# Side-chain replacements in an antibody Fv directed at CheW

This site on the chemotaxis protein CheW from Zooshikella poses a mixed chemical problem: acidic and basic side chains lie among hydrophobic ones across strands and loops. A binder must cover the nonpolar surface while compensating any polar groups it takes away from water.

Target sequence: MDKQYLCFHLNGEYFVHSVSSIREVMPYLEPTPVPGSPDIVEGVLNIRGNVVSIISAQKLFNLNKSQTSVDSCIIIFDSQSDLYGLSVDAVDEIVTFNQSKMHVSEAENDLSKSPFIRGTVKHSKGLLIIVDFMNLLVIEQNTLRGG

Starting Fv: VH: EVQLVQSGAEVKKPGASVKVSCKASGYIFTVYAIYWVRQAPGQGLEWIGEIFPLKGKTNFNEKFKSRATLTVDTSTSTAYLELSSLRSEDTAVYYCARGTLLDYWGQGTLVTVSS VL: DIQMTQSPSSLSASVGDRVTITCKASQNIYNELAWFQQKPGKAPKGLIYSASTLQSGVPSRFSGSGSGTDFTLTISSLQPEDFATYYCQQHYSSSLTFGQGTKVEIK

Here is the predicted structure of the unmutated complex.
Amino acid sequence: MDKQYLCFHLNGEYFVHSVSSIREVMPYLEPTPVPGSPDIVEGVLNIRGNVVSIISAQKLFNLNKSQTSVDSCIIIFDSQSDLYGLSVDAVDEIVTFNQSKMHVSEAENDLSKSPFIRGTVKHSKGLLIIVDFMNLLVIEQNTLRGG
Amino acid sequence: EVQLVQSGAEVKKPGASVKVSCKASGYIFTVYAIYWVRQAPGQGLEWIGEIFPLKGKTNFNEKFKSRATLTVDTSTSTAYLELSSLRSEDTAVYYCARGTLLDYWGQGTLVTVSS
Amino acid sequence: DIQMTQSPSSLSASVGDRVTITCKASQNIYNELAWFQQKPGKAPKGLIYSASTLQSGVPSRFSGSGSGTDFTLTISSLQPEDFATYYCQQHYSSSLTFGQGTKVEIK
Repeated sequence: MDKQYLCFHLNGEYFVHSVSSIREVMPYLEPTPVPGSPDIVEGVLNIRGNVVSIISAQKLFNLNKSQTSVDSCIIIFDSQSDLYGLSVDAVDEIVTFNQSKMHVSEAENDLSKSPFIRGTVKHSKGLLIIVDFMNLLVIEQNTLRGG
Repeated sequence: EVQLVQSGAEVKKPGASVKVSCKASGYIFTVYAIYWVRQAPGQGLEWIGEIFPLKGKTNFNEKFKSRATLTVDTSTSTAYLELSSLRSEDTAVYYCARGTLLDYWGQGTLVTVSS
Repeated sequence: DIQMTQSPSSLSASVGDRVTITCKASQNIYNELAWFQQKPGKAPKGLIYSASTLQSGVPSRFSGSGSGTDFTLTISSLQPEDFATYYCQQHYSSSLTFGQGTKVEIK
């Protein structure tokens, strides 16, 4: 069964995430820093009455931070009871593919060490890195609340 | 270049319905909300509602919830506002705008409701 | 709903004047306030969001300040093209509301 994924990029690499947990994309807004928060957390935003933590995708994957640009975006995820945001370099397109065409990551790849990487898929723009950020909510809750 | 181009002016009788279109270009239509705002002659701005095209979720100003319908056609990158049971006080310019910050606006569509 | 009240309803000023427009929210909206400019027959144009952040391409003579319930839009040196109606808008609650507008007229 074909599924839709939102394509975004970080440091020139293309990433895709299932649209099923995405609420919306918005232009980048500077989050308010929260003292004592983990390094991956840029801060919080109030979005229509909801306090939303904004996580840097670049820092999450230990990438070199690029400067914020006019193309920078925040992807808002809706996870059952909480909203959180992921800042990315740009949002690209919606792509559709069957999960059976995914090449499952092996433990030996640098990206495969991340708990969020699920695999890769070939695309006309190159290799797309498939991610699932549902584990991010568990890590965020343990890190932010326990931290 | 981000553009929102709306359909032309409409003249309607009380009790009728109107459907205003908003065609978007220059960005990924499905991942930005489309807001609808109206302005009666000589009056201020009034939020009607918004639609999130990716999943079709809508939110409405309670004033319009029973009479307004928001839809999208993702194949044409077009959003629609339908307002039913029109009254003379619905005479206004109707705008679509993109995203939480309302950073890009359509040119507006004048809807005149008169007997 | 959060009521947004602007003052004054209208004002007249000369080119070069410093103009201030105030906006008061009926409850705390933190910094979740935007300012829009609208010229006759045109759609509104965003000037400022999050109380003080200028939109791209907006001249630096425009500035915003305030938090909580009291906000101000300032035009440091009024230009002929600034003749317009200005609206504040809160983007804090789930129900968006606008101020009633302030008309700025050139003397």

Numbering is sequential along each chain, with binder residues marked VH or VL. All structures and changes in binding came from computation, and none was measured. Each design was compared with the parent, the best sequence up to that point.

## 1. VH K55Y

VH K55Y, in CDR-H2, gave a predicted loss. The lysine had rested against CheW Ser20 and hydrogen-bonded to its backbone, an arrangement that a rigid aromatic side chain may not reproduce. The variant could not be placed reliably, so its contacts remained unknown.

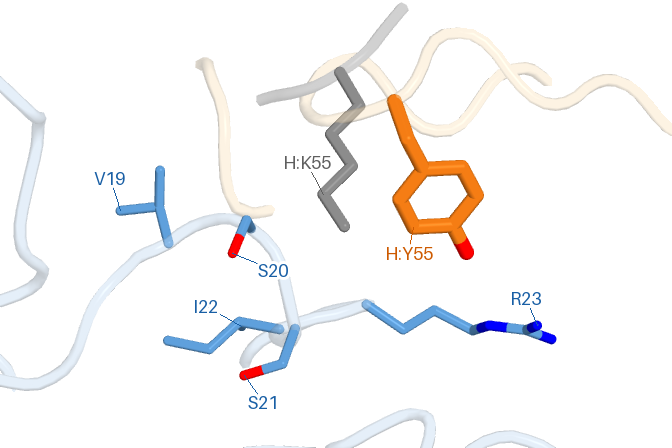
VH K55Y near CheW Val19 to Arg23, with the old side chain gray, the new one orange and target residues blue. Dashes in these pictures mark polar contacts in a single prediction; some don't hold up in repeat predictions, and the text doesn't count them.

## 2. VH E50Q

A large predicted loss followed VH E50Q in CDR-H2. The glutamate had formed a salt bridge with CheW Arg48. Glutamine has nearly the same shape but is neutral, which suggested that the charge mattered, although no dependable structure was obtained for the variant.

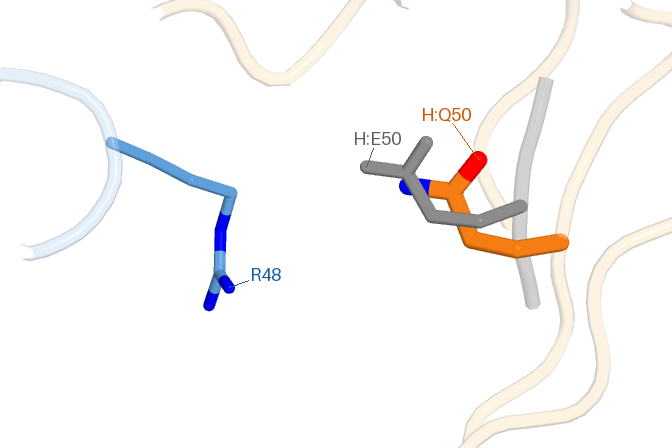
VH E50Q beside CheW Arg48.

## 3. VL E32L

VL E32L, in CDR-L1, left predicted binding essentially unchanged and was not kept. Glutamate had lain against CheW Asn46, whereas leucine only grazed it. Neither the charge nor that contact appeared to contribute much on balance.

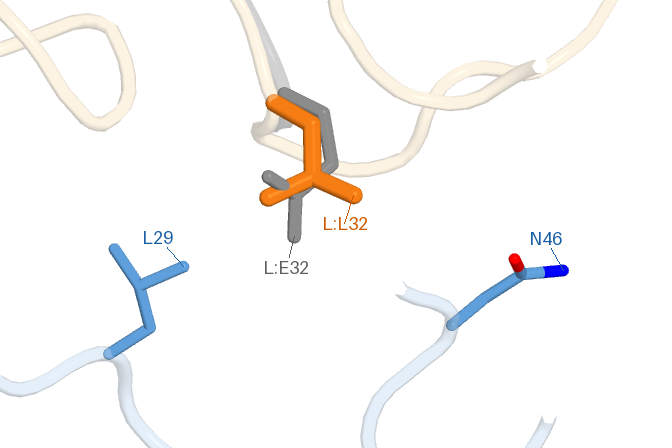
VL E32L near CheW Leu29 and Asn46, with the old binder superimposed on the new pose.

## 4. VH Y35G/E50D

VH Y35G/E50D was predicted to weaken binding. Both original residues had engaged CheW Arg48, the CDR-H1 tyrosine through a hydrogen bond and the glutamate through its salt bridge. Glycine has no side chain to offer, and aspartate keeps the charge with less reach. Either could have loosened the hold on the arginine, but the new pose was uncertain.

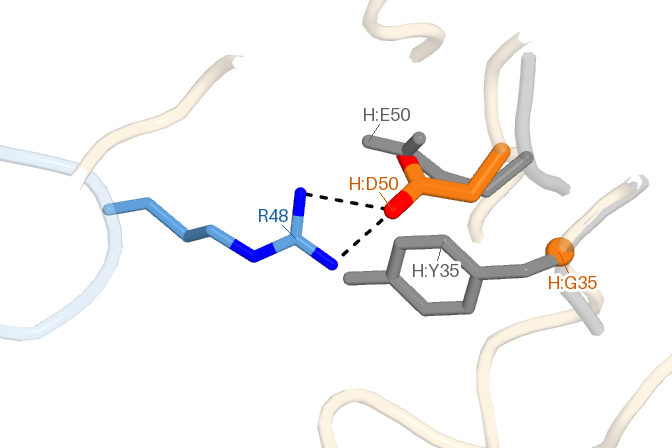
VH Y35G/E50D around CheW Arg48.

## 5. VH L54K

The CDR-H2 replacement VH L54K produced a large predicted loss. Leucine had made a nonpolar contact with CheW Val19, and a charged amine was probably costly to place there. The variant's binding geometry was too doubtful to confirm this.

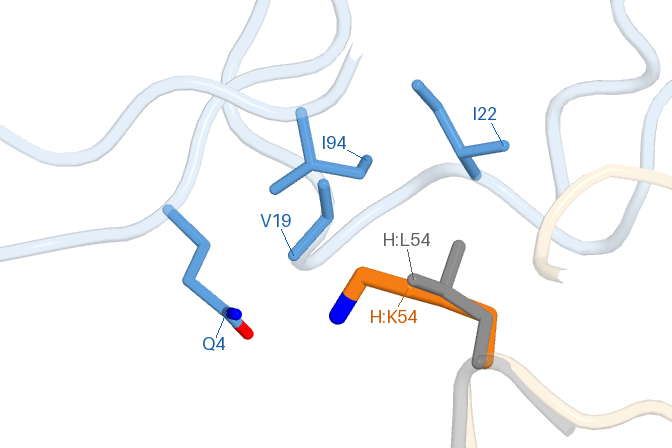
VH L54K, superimposed on the earlier design's pose, near CheW Gln4, Val19, Ile22 and Ile94.

## 6. VH D103E

VH D103E, in CDR-H3, gave a predicted gain and entered the parent. Both acids only brushed CheW Pro27, so local contacts did not explain the result. Elsewhere, VL Tyr92 acquired a backbone hydrogen bond to CheW Asn46, possibly reflecting a small shift in how the Fv sat.

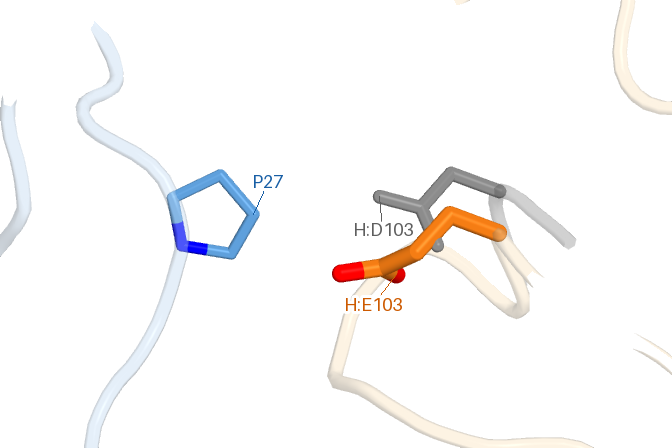
VH D103E beside CheW Pro27.

## 7. VL Y92S

VL Y92S, in CDR-L3, was predicted to strengthen binding and was carried forward. The residue kept its backbone hydrogen bonds to CheW Asn46 and Gly49, while tyrosine's packing against Asn46 gave way to a hydrogen bond from the serine side chain. A compact hydroxyl may have suited this polar amide better than a bulky ring.

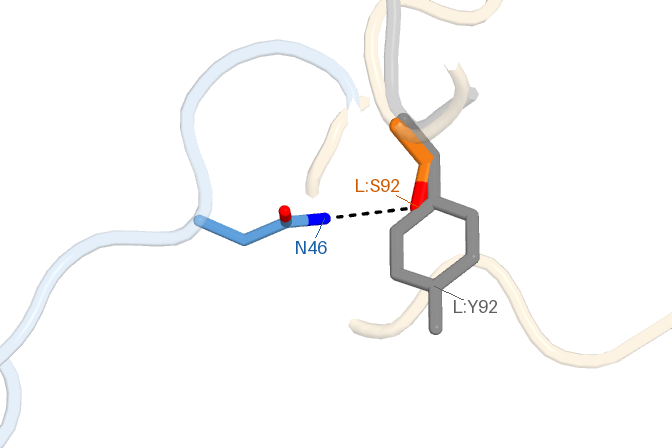
VL Y92S beside CheW Asn46.

## 8. VH E50M/VL S92N

Combining VH E50M/VL S92N led to a large predicted loss. The parent residues had made the salt bridge to CheW Arg48 and hydrogen bonds to Asn46 and Gly49; their successors could not be positioned with confidence. Removing the acid was a plausible cause, given design 2, but the asparagine's share was unresolved.

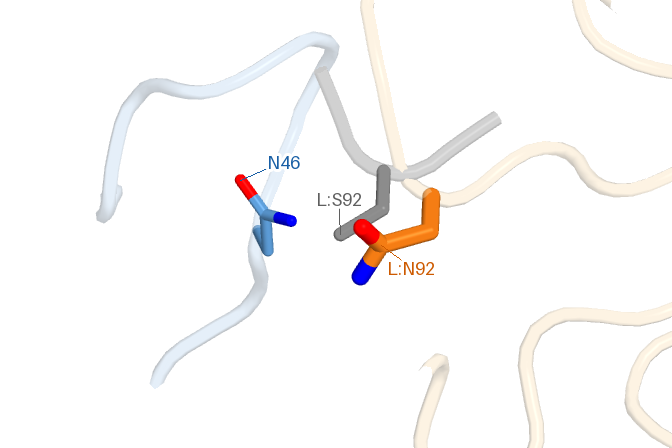
VL S92N beside CheW Asn46.

## 9. VH T30N/VL E32G

VH T30N/VL E32G yielded a predicted gain, and both replacements were retained. The CDR-H1 threonine had scarcely reached CheW Ile94, while the glutamate in this parent lay against CheW Asn46 and hydrogen-bonded to it. Neither new residue held a persistent contact. The contacts therefore did not account for the gain, and neither replacement could be credited alone.

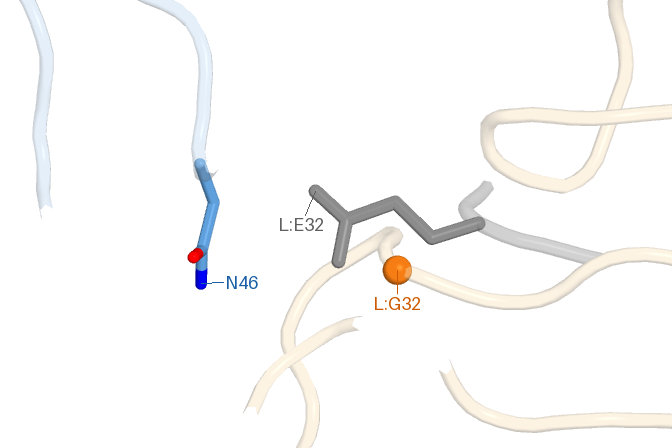
VL E32G beside CheW Asn46.

## 10. VH E103Y/VL S92H

VH E103Y/VL S92H was predicted to weaken binding greatly. The glutamate had by now settled against CheW Pro27, and tyrosine lost that contact. The serine in this parent held only its backbone bond to CheW Gly49; histidine kept it and added packing and a hydrogen bond with Asn46. Extra contacts thus did not ensure a gain, and either replacement could have caused the loss.

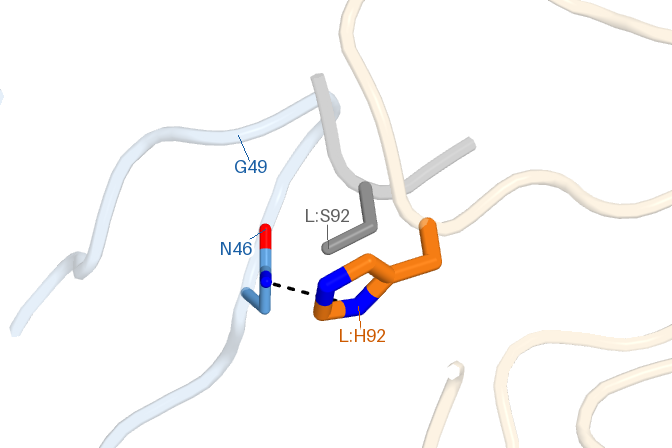
VL S92H near CheW Asn46 and Gly49.

## 11. VH L54I

VH L54I made no appreciable difference to predicted binding, and the parent stood. Leucine and isoleucine each nestled against CheW Val19 and Ile22. Together with design 5, this suggested that hydrophobic character mattered more here than the position of the branch.

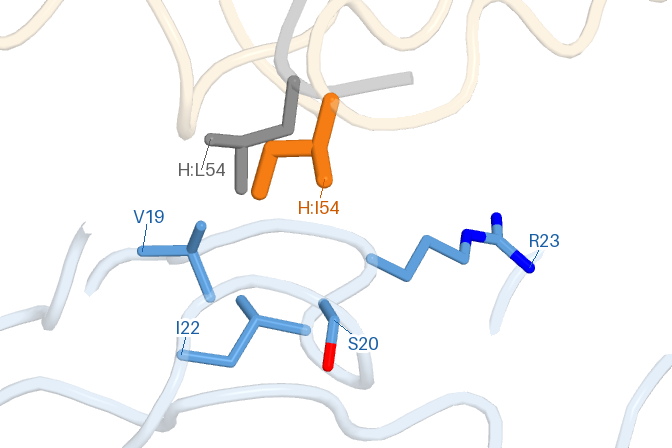
VH L54I near CheW Val19, Ser20, Ile22 and Arg23.

## 12. VH F52E/VL S93D

VH F52E/VL S93D resulted in a large predicted loss. The CDR-H2 phenylalanine had covered CheW Arg23 and Glu24; glutamate formed a salt bridge with Arg23 but lost contact with Glu24. In CDR-L3, aspartate preserved serine's backbone hydrogen bond to CheW Arg48. Lost aromatic packing or the cost of desolvating either new acid may have outweighed the salt bridge.

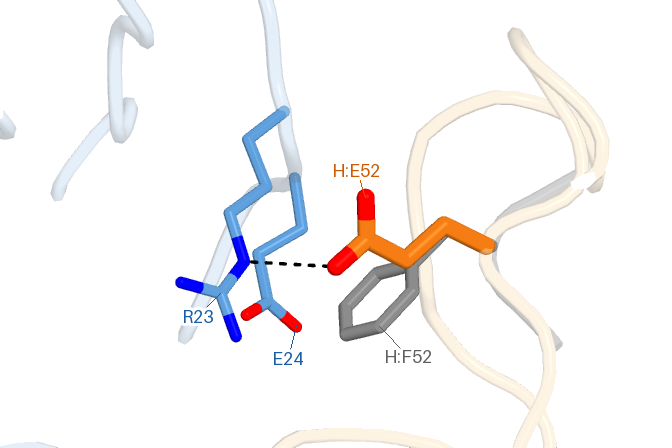
VH F52E near CheW Arg23 and Glu24.

## 13. VH Y35L

With VH Y35L, predicted binding stayed about level, and the replacement was not adopted. Tyrosine's hydrogen bond to CheW Arg48 gave way to a glancing leucine contact. That bond seemed dispensable, unlike the salt bridge to the same arginine.

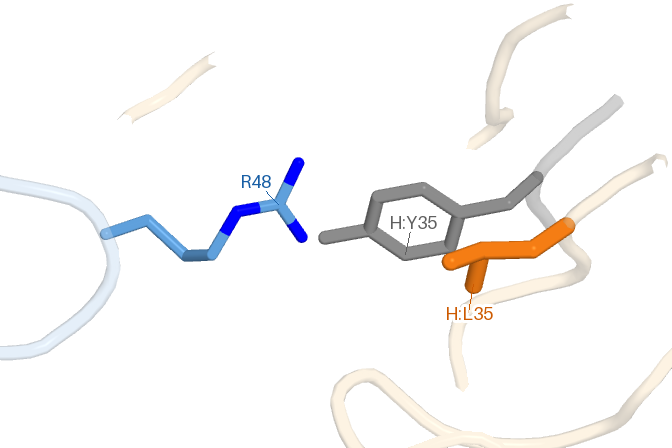
VH Y35L beside CheW Arg48.

## 14. VH N59R

VH N59R, in CDR-H2, was predicted to be roughly neutral and was set aside. Asparagine had made marginal contact with CheW Arg23, whereas arginine brought positive charge close to CheW Arg23 and Arg48. No penalty emerged, perhaps because solvent screened the charges.

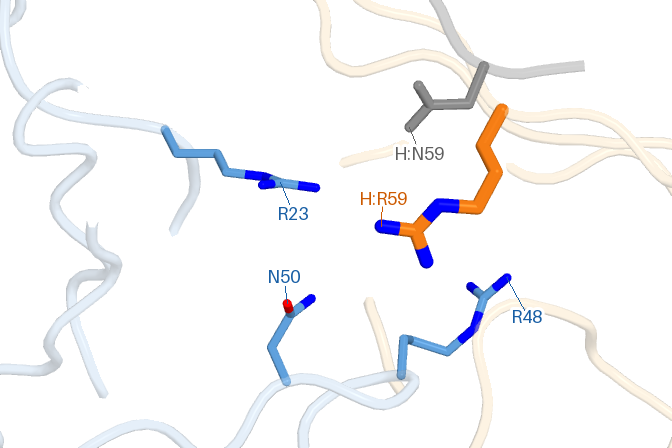
VH N59R near CheW Arg23, Arg48 and Asn50.

## 15. VH L101G/VL G32E

A large predicted loss accompanied VH L101G/VL G32E. The CDR-H3 leucine had leaned on CheW Pro27 and Leu29, while the VL glycine had no lasting contact. No trustworthy pose emerged for the variant. Removing hydrophobic bulk was a likely cost, but restoring the VL glutamate also undid part of design 9, and the effects could not be separated.

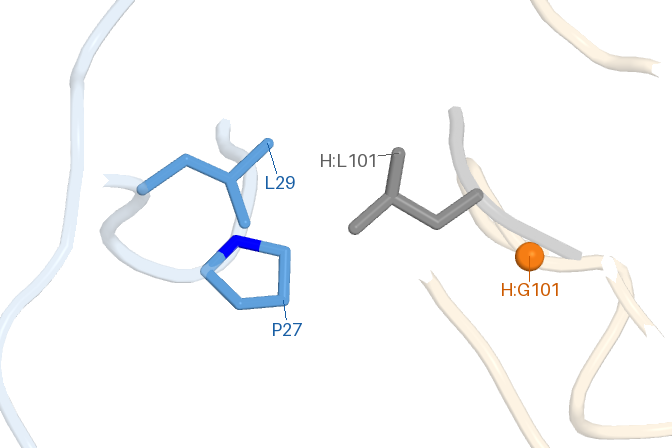
VH L101G near CheW Pro27 and Leu29.

## 16. VH K55Y/E103S

VH K55Y/E103S was predicted to weaken binding sharply. Tyrosine traded lysine's hydrogen bond to the CheW Ser20 backbone for packing against CheW Arg23 and Asp78, and serine gave up glutamate's contact with CheW Pro27. VH K55Y alone had been unfavorable in design 1, so it probably contributed, though the serine may have added to the loss.

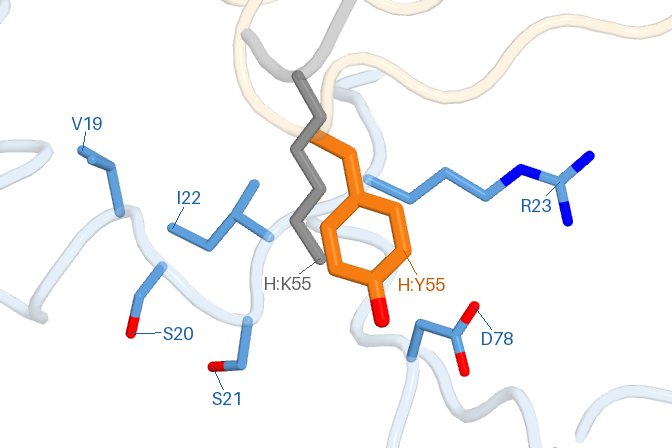
VH K55Y near CheW Val19 to Arg23 and Asp78.

## 17. VH I28L/A33R

VH I28L/A33R, in CDR-H1, gave a predicted gain and was retained. Isoleucine had spanned CheW Asp92, Glu93 and Ile94, while leucine met only Glu93. Alanine had hardly reached CheW Glu24; arginine lay against it, formed a salt bridge with it and hydrogen-bonded to the backbone of CheW Arg23, despite that residue's like charge.

Elsewhere, VH Tyr32 gained contact with CheW Met26, and VH Lys55 added hydrogen bonds to the backbone of CheW Val19 and Ile22. VH Tyr35 lost its bond to CheW Arg48, VH Leu54 its contact with CheW Ile22, and VL Ser92 its bond to CheW Gly49. The new salt bridge was a plausible source of the gain, but neither replacement was tested alone.

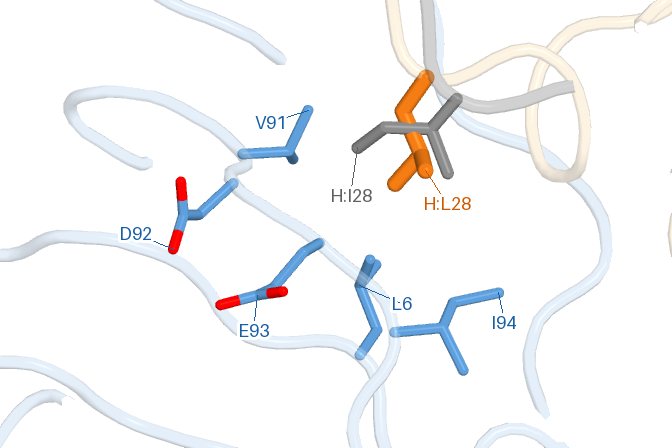
VH I28L near CheW Leu6 and Val91 to Ile94.

## The resulting interface

Design 17 was the best overall, with a confidently modelled interface and a large predicted gain over the start. It carried VH I28L/T30N/A33R/D103E and VL E32G/Y92S.

Final Fv: VH: EVQLVQSGAEVKKPGASVKVSCKASGYLFNVYRIYWVRQAPGQGLEWIGEIFPLKGKTNFNEKFKSRATLTVDTSTSTAYLELSSLRSEDTAVYYCARGTLLEYWGQGTLVTVSS VL: DIQMTQSPSSLSASVGDRVTITCKASQNIYNGLAWFQQKPGKAPKGLIYSASTLQSGVPSRFSGSGSGTDFTLTISSLQPEDFATYYCQQHSSSSLTFGQGTKVEIK

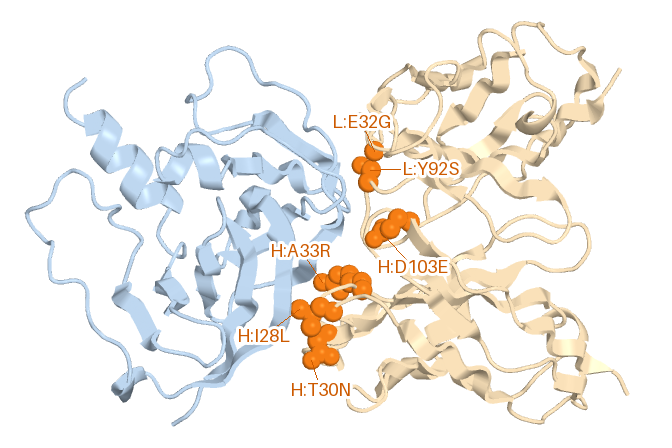
The final complex, with CheW pale blue, the Fv pale orange and side chains that differ from the start as orange spheres.

The predictions favored a binder that met CheW Arg48 with glutamate at VH 50, supported by backbone hydrogen bonds from VL His91, Ser93 and Ser94. They favored a branched hydrophobic residue at VH 54 against CheW Val19, lysine at VH 55 to bond with the neighboring target backbone, serine at VL 92 beside CheW Asn46, and glutamate at VH 103 near CheW Pro27. Paired replacements gave more tentative support to an aromatic ring at VH 52 over CheW Arg23 and Glu24, arginine at VH 33 opposite that glutamate, and leucine at VH 101 on CheW Pro27 and Leu29.

The predictions argued against neutralizing VH 50, placing tyrosine at VH 55, or exchanging the hydrophobic contacts for charged residues or glycine, even where a new salt bridge could form.